The site considered here, on a bacterial type II toxin of the RelE/ParE family, was a largely helical surface on which aromatic and aliphatic side chains lay among charged ones. A binder therefore faced the problem of covering nonpolar surface without stripping the neighbouring charges of water and leaving them unpaired.

Target sequence: MTYRVQIQPPAAEDLDAAYRWIAERSPGSAARWLDGASRAIQTLSRFPERCPLAPEHDAFQEVIRQLLYGDYRVLFTVDGSQVRVLHVRHGARRYLTPEYSSLSDA

Starting nanobody sequence: QVQLVESGGGLVQAGGSLRLSCAASGITFKYYPMAWYRQDPGKQRALVARIGPFGGTKYDDSVKGRFTISRDNAKNTVHLQMNSLKPEDTAVYYCNADNPDTGAEYWGQGTQVTVSS

Predicted starting complex, target first:
Amino acid sequence: MTYRVQIQPPAAEDLDAAYRWIAERSPGSAARWLDGASRAIQTLSRFPERCPLAPEHDAFQEVIRQLLYGDYRVLFTVDGSQVRVLHVRHGARRYLTPEYSSLSDA
Amino acid sequence: QVQLVESGGGLVQAGGSLRLSCAASGITFKYYPMAWYRQDPGKQRALVARIGPFGGTKYDDSVKGRFTISRDNAKNTVHLQMNSLKPEDTAVYYCNADNPDTGAEYWGQGTQVTVSS
């Protein structure tokens, strides 16, 4: 089964911010990171439920899974034949909670 | 030889719509943050909308909800869908690309948008 992968606006902003941060620190690495992150997210079109539940799952009482790509966590849900990518967070950042996030409103 | 070529400007009645397009060549387009700026007579260019490689967008408050920026990496184009146009939207609109490696900016020649009351 092939899922339609949809990068939600907050996740697109997260990815673009990460790209900008990497470009400022290591310009040659930014292009590679962009290509790799794009490919990793597209793998969610098949077998997205292979990815474990994110720690945020318990706080939001929603099925939120994570895909690990390098130092980043790609947070997503599966809804019917869609994968909605909700946020992309650096692994050193604390986990999202309802007080500090709009995940429950997506 | 980076080139950005705008099109789609023109004269339109207030309340109408226009779709601006910008065709890019000479760059690996998918790596470039893209933007639309406007320049009013006698003023400096001001950001209207920007879009990153992953599609993250930001809008000037005056156009939010009326304008939509989009990109097509397969065609190396960026677009600005301009709805509910007002006479205040009258300006020259410029396409902009940021070199991710150097921070150098590239600009198109501009396209005139005129909204009559």

All structures and binding effects described here were computed, and none was measured. Residues are numbered sequentially along each chain, without an antibody numbering scheme. A script chose the swaps, always in the binder, and each step was built on and compared with the current lead, initially the starting nanobody.

## Step 1: G52→R/F54→Y

In CDR2, G52 grazed the target's D16, while F54 packed against target L15, D16, W33 and L34 and hydrogen-bonded to D16 through the backbone. The pair was predicted to be very harmful. No reliable pose emerged, perhaps because arginine crowded the loop or tyrosine brought a hydroxyl into nonpolar surroundings.

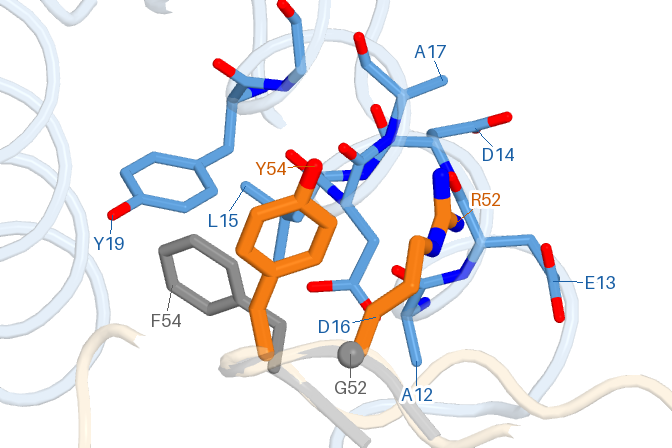
G52→R/F54→Y overlaid on the earlier pose near target L15, D16 and Y19, with old side chains gray, new ones orange and target residues blue. The close-ups each come from a single predicted structure, whose polar contacts are dashed; some don't hold up in repeat predictions, and the text doesn't count them.

## Step 2: P53→Y/G55→V

P53 rested on the target's Y19 and L34, and G55 made a backbone hydrogen bond to target D16. The variant scored far below the current lead and could not be placed with confidence. Proline and glycine both favor particular backbone shapes, so either swap may have distorted CDR2.

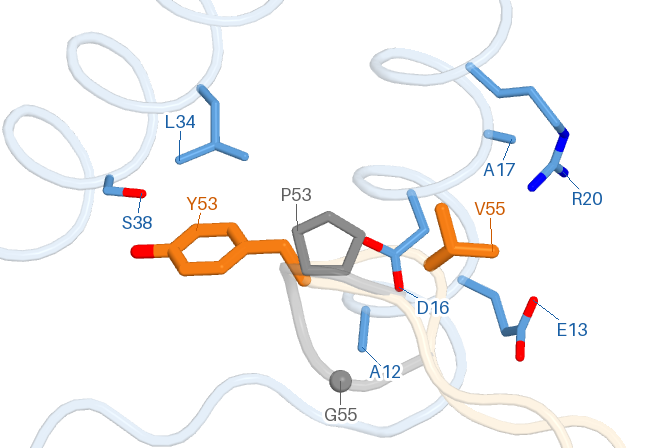
P53→Y/G55→V superimposed on the earlier pose, beside target D16 and L34.

## Step 3: Y31→V/T57→H

Y31, in CDR1, packed against target A31, L34 and D35, with a hydrogen bond to D35 and a backbone one to Y19. T57 merely brushed target E13. These swaps were predicted to weaken binding greatly. H57 remained peripheral, while V31 kept only the backbone bond and the L34 contact, making the lost reach of tyrosine the likelier cause.

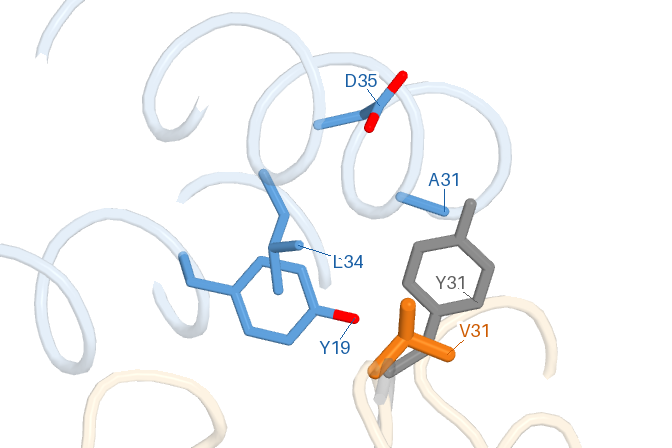
Y31→V among target Y19, A31, L34 and D35.

## Step 4: P53→A/F54→R

Both swaps fell where CDR2 covered nonpolar surface, with P53 on target Y19 and L34 and F54 on L15, D16, W33 and L34. A large loss of binding was predicted, and no dependable pose was found. Arginine might pair with an aspartate, but its charge would probably be costly beside leucine and tryptophan.

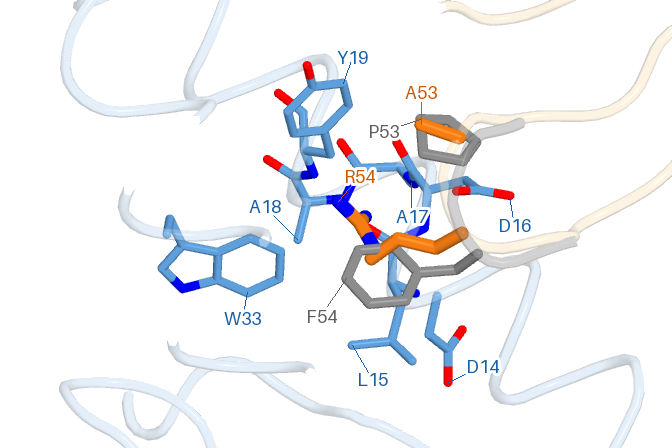
P53→A/F54→R laid onto the earlier pose, near target L15, D16, Y19 and W33.

## Step 5: Y31→F/P100→A

This step removed the hydroxyl from Y31, a hydrogen-bond partner of target D35, and shortened P100 in CDR3, which lay against target Y19. The combination scored far below the current lead. With the pose uncertain, the cost could not be divided between the missing hydroxyl and the smaller CDR3 side chain.

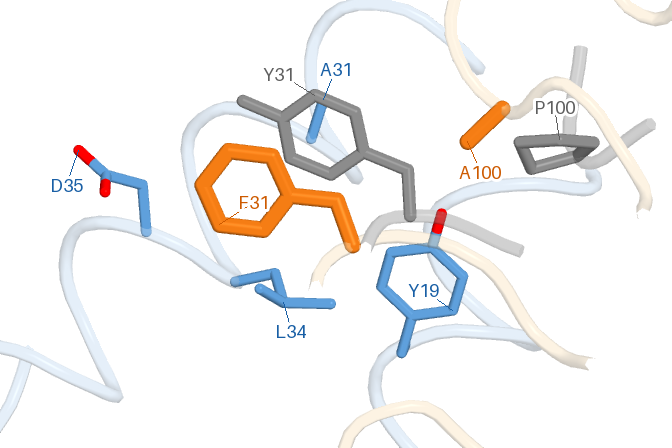
Y31→F/P100→A, with target Y19, A31, L34 and D35.

## Step 6: Y31→F/P53→M

The same removal of the group bonding to target D35 was paired with a flexible methionine in place of P53, which touched target Y19 and L34. The prediction was again of much weaker binding, without a trustworthy pose. Both new residues were hydrophobic, suggesting that nonpolar character alone was insufficient around target L34.

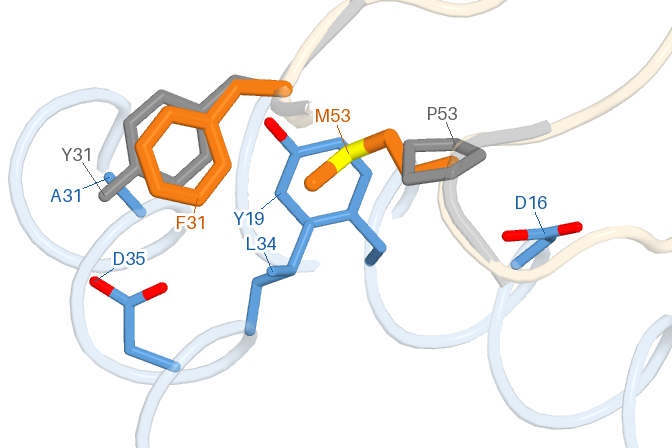
Y31→F/P53→M overlaid on the earlier pose, beside target Y19, L34 and D35.

## Step 7: P100→I/D101→G

In CDR3, P100 leaned on target Y19 and D101 only skimmed target P27. The pair was predicted to strengthen binding and became the current lead. I100 packed against target R20, A23 and E24, while G101 lightly touched A23 and P27. Isoleucine plausibly covered more of the helix, including the aliphatic stems of its charged residues, and glycine may have let the loop settle, but their contributions were not separated.

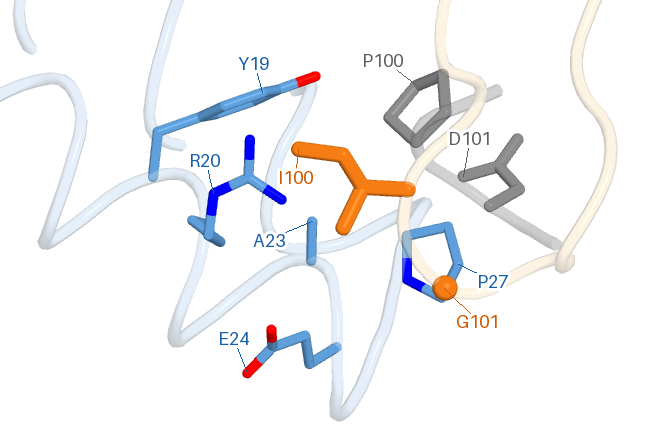
P100→I/D101→G along target Y19, R20, A23, E24 and P27.

## Step 8: G52→D/F54→L

G52 sat at the edge of target D16, and the F54 ring lay against target L15, D16, W33 and L34. Replacing them was predicted to be severely harmful, and left the binder without a credible placement. Aspartate may have been repelled by D16, and leucine may have filled the ring's space poorly.

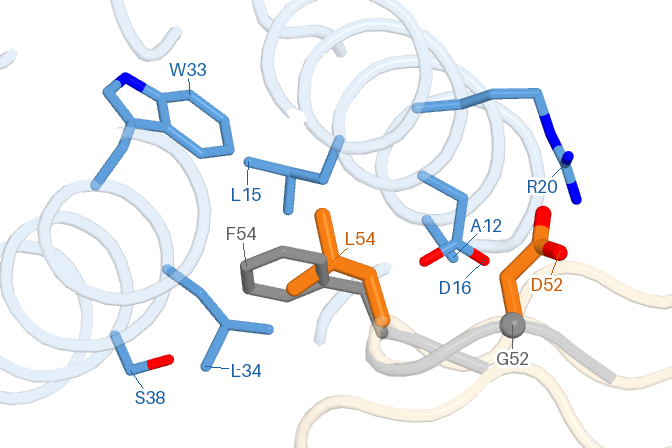
G52→D/F54→L superimposed on the earlier pose, near target L15, D16, W33 and L34.

## Step 9: D98→S/I100→L

In the current lead, CDR3 met the target's R20 through a salt bridge from D98 and through I100, which also packed on A23 and E24. The variant scored far lower and gave no reliable pose. Since leucine and isoleucine are chemically similar, removal of the acidic partner of R20 seemed the more probable cause.

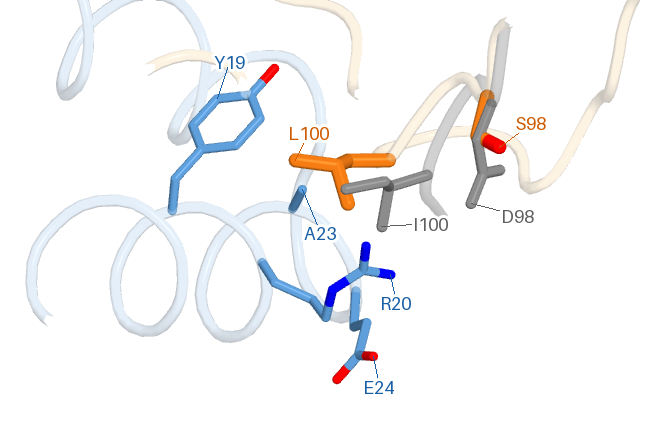
D98→S/I100→L laid onto the earlier pose, beside target R20, A23 and E24.

## Step 10: I100→V/G101→A

One carbon was removed from I100, on target R20, A23 and E24, and one was added to G101, close to target A23 and P27. The exchange was predicted to be harmless but no real gain, so the current lead stayed. V100 kept R20 and A23 but lost E24, while A101 packed on P27. A small loss and a small gain may have cancelled.

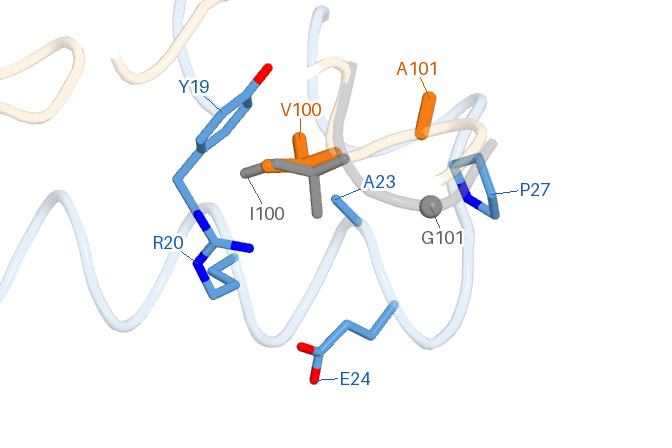
I100→V/G101→A facing target R20, A23, E24 and P27.

## Step 11: K30→P/I100→R

K30, in CDR1, formed a salt bridge with target D35, and I100 covered target R20, A23 and E24. Binding was predicted to weaken sharply. The pose shifted, with P30 just reaching target L34 and R100 packing only against R20. Losing one charge pair while bringing two arginines together could account for this.

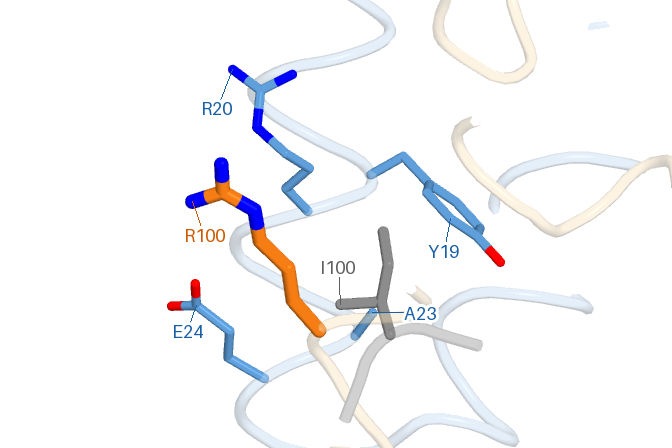
I100→R near target Y19, R20, A23 and E24.

## Step 12: G56→S/I100→L

G56, in CDR2, made a backbone hydrogen bond to target D16, while I100 lay on target R20, A23 and E24. This variant scored above the current lead and replaced it. S56 kept the backbone bond, added another hydrogen bond to D16 and packed against target A12, E13 and D16. L100 traded E24 for target Y19, and the binder's R50 no longer sat close to the like charge of target R20. Any of these changes could have helped; the acceptance of leucine here also strengthened the suspicion against D98→S in step 9.

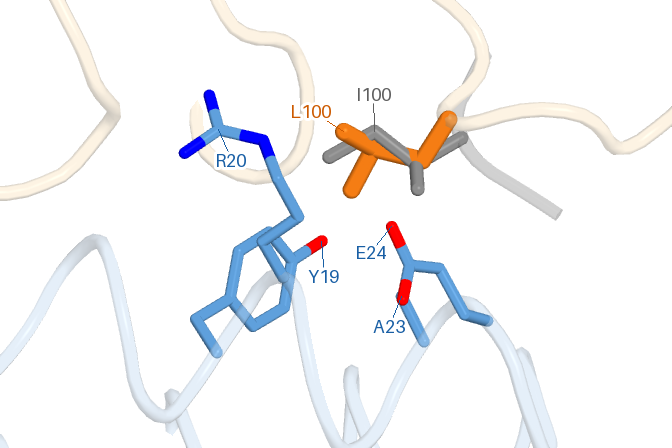
I100→L beside target Y19, R20, A23 and E24.

## Step 13: F54→N/G55→V

F54 and G55 both made backbone hydrogen bonds to target D16, and F54 also covered L15, W33 and L34. The swaps were predicted to do great harm, and no convincing pose resulted. Asparagine offered little to a hydrophobic patch, and branched valine may have strained the turn.

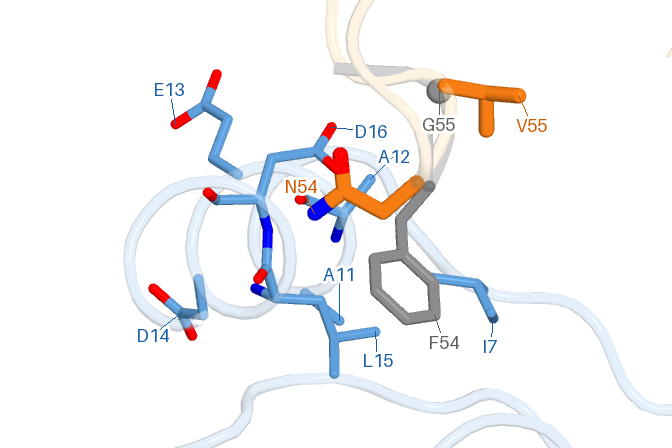
F54→N/G55→V overlaid on the earlier pose, near target A12, L15 and D16.

## Step 14: G55→L/T102→L

Leucines replaced G55, bonded through the backbone to target D16, and T102, which packed on target P27 from CDR3. The result scored far below the current lead. Both contacts survived, although the pose moved. The contacts did not explain the loss, but strain from replacing glycine was one possibility.

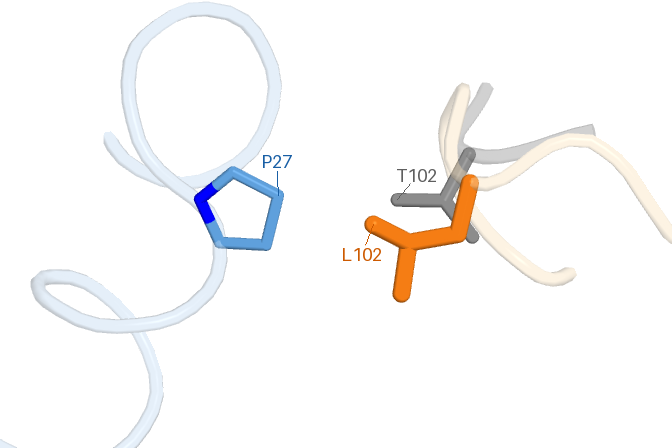
T102→L beside target P27.

## Step 15: K30→G/G55→N

These swaps altered the K30 salt bridge to target D35 and the G55 backbone bond to target D16. They were predicted to weaken binding, plainly though less drastically than those of step 14. G30 only grazed target L34, and N55 only grazed target A12 and D16. Both polar links had gone, and either loss could have mattered.

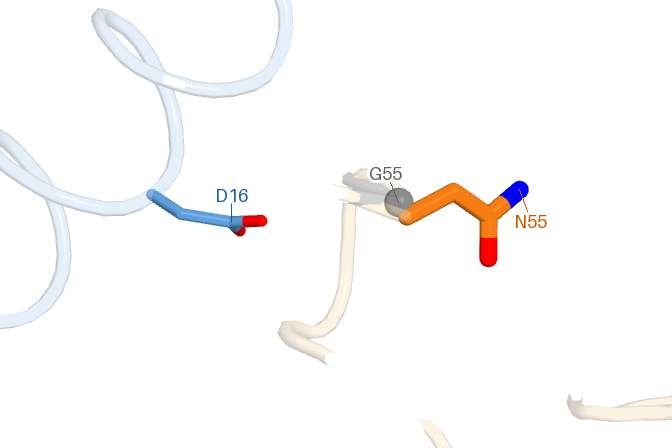
G55→N beside target D16.

## Step 16: Y31→W/S56→N

Larger side chains replaced Y31, which packed on target A31 and L34 and bonded to D35, and S56, which bonded to target D16. The pair was predicted to be strongly harmful, with no well-defined pose. Either residue may have been too large to reproduce the hydrogen-bond geometry of the hydroxyl it replaced.

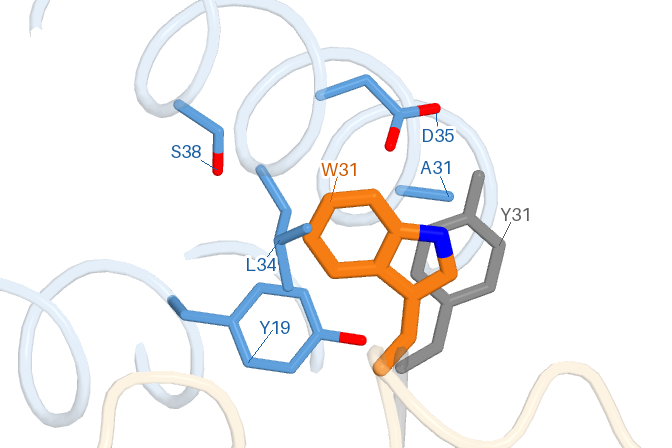
Y31→W superimposed on the earlier pose, among target Y19, A31, L34 and D35.

## Step 17: Y31→F/G52→S

Y31 gave up the hydroxyl facing target D35, while G52, barely in contact with target D16, gained a small polar side chain. The variant fell far below the current lead in score, and its placement was unresolved. Position 52 may have had no room even for serine, although the change at 31 could have sufficed.

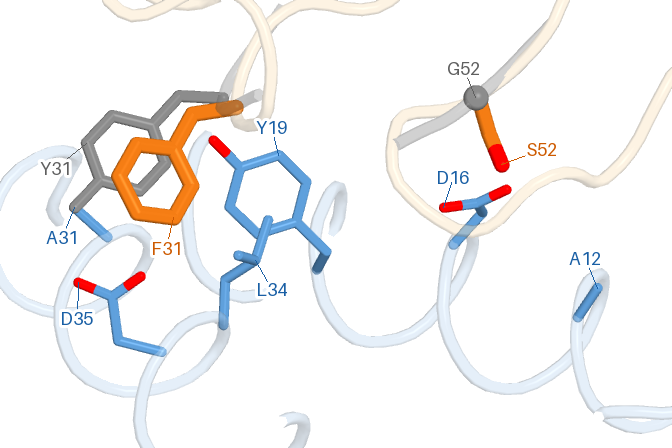
Y31→F/G52→S laid onto the earlier pose, near target D16, Y19, L34 and D35.

## Step 18: Y31→F/A104→V

The swap at Y31, hydrogen-bonded to target D35, was here paired with one at A104, a CDR3 residue with no steady target contact. Much weaker binding was predicted. F31 retained the packing on target A31, L34 and D35 and the backbone bond to Y19, but lost the hydrogen bond to D35; the binder's R50 also returned to the vicinity of target R20. As V104 made no steady contact either, this was the clearest evidence that the hydroxyl mattered, though an indirect effect of valine remained possible.

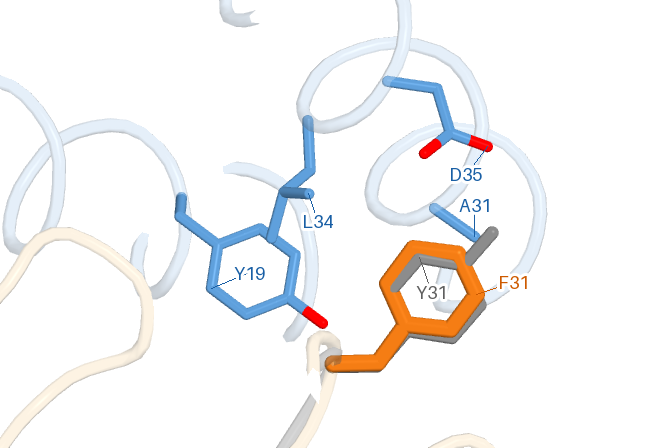
Y31→F among target Y19, A31, L34 and D35.

## The resulting design

The best design overall came from step 12 and carried G56→S/P100→L/D101→G relative to the start. It scored far above the starting nanobody, and its interface was predicted with confidence.

Final nanobody sequence: QVQLVESGGGLVQAGGSLRLSCAASGITFKYYPMAWYRQDPGKQRALVARIGPFGSTKYDDSVKGRFTISRDNAKNTVHLQMNSLKPEDTAVYYCNADNLGTGAEYWGQGTQVTVSS

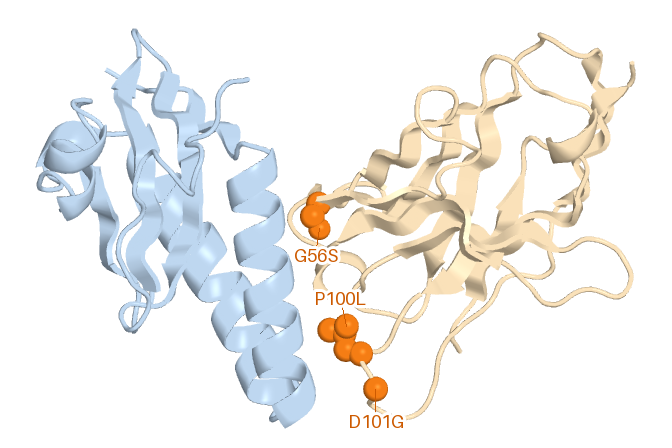
The whole final complex, with the target pale blue, the binder pale orange and side chains that differ from the start as orange spheres.

The predictions favored a nonpolar centre flanked by partners for two target aspartates. At the centre, the binder's F54 supplied an aromatic ring for target L15, W33 and L34, and P53 a compact contact with Y19 and L34. Target D35 was best served by a positive charge at binder position 30 and a tyrosine, hydroxyl included, at 31. Target D16 was met by backbone hydrogen bonds from binder residues 54 to 56, with glycine preferred at 55 and a small hydroxyl-bearing serine at 56. In CDR3, the favored arrangement placed an aliphatic side chain at 100 against target R20 and A23, a small residue at 101, and T102 on target P27.

The predictions argued against enlarging the binder's G52 or G55, replacing Y31, P53 or F54, removing the charges of K30 or D98, and bringing positive charge near target R20. Because every step combined two swaps, these preferences remained inferences about individual positions.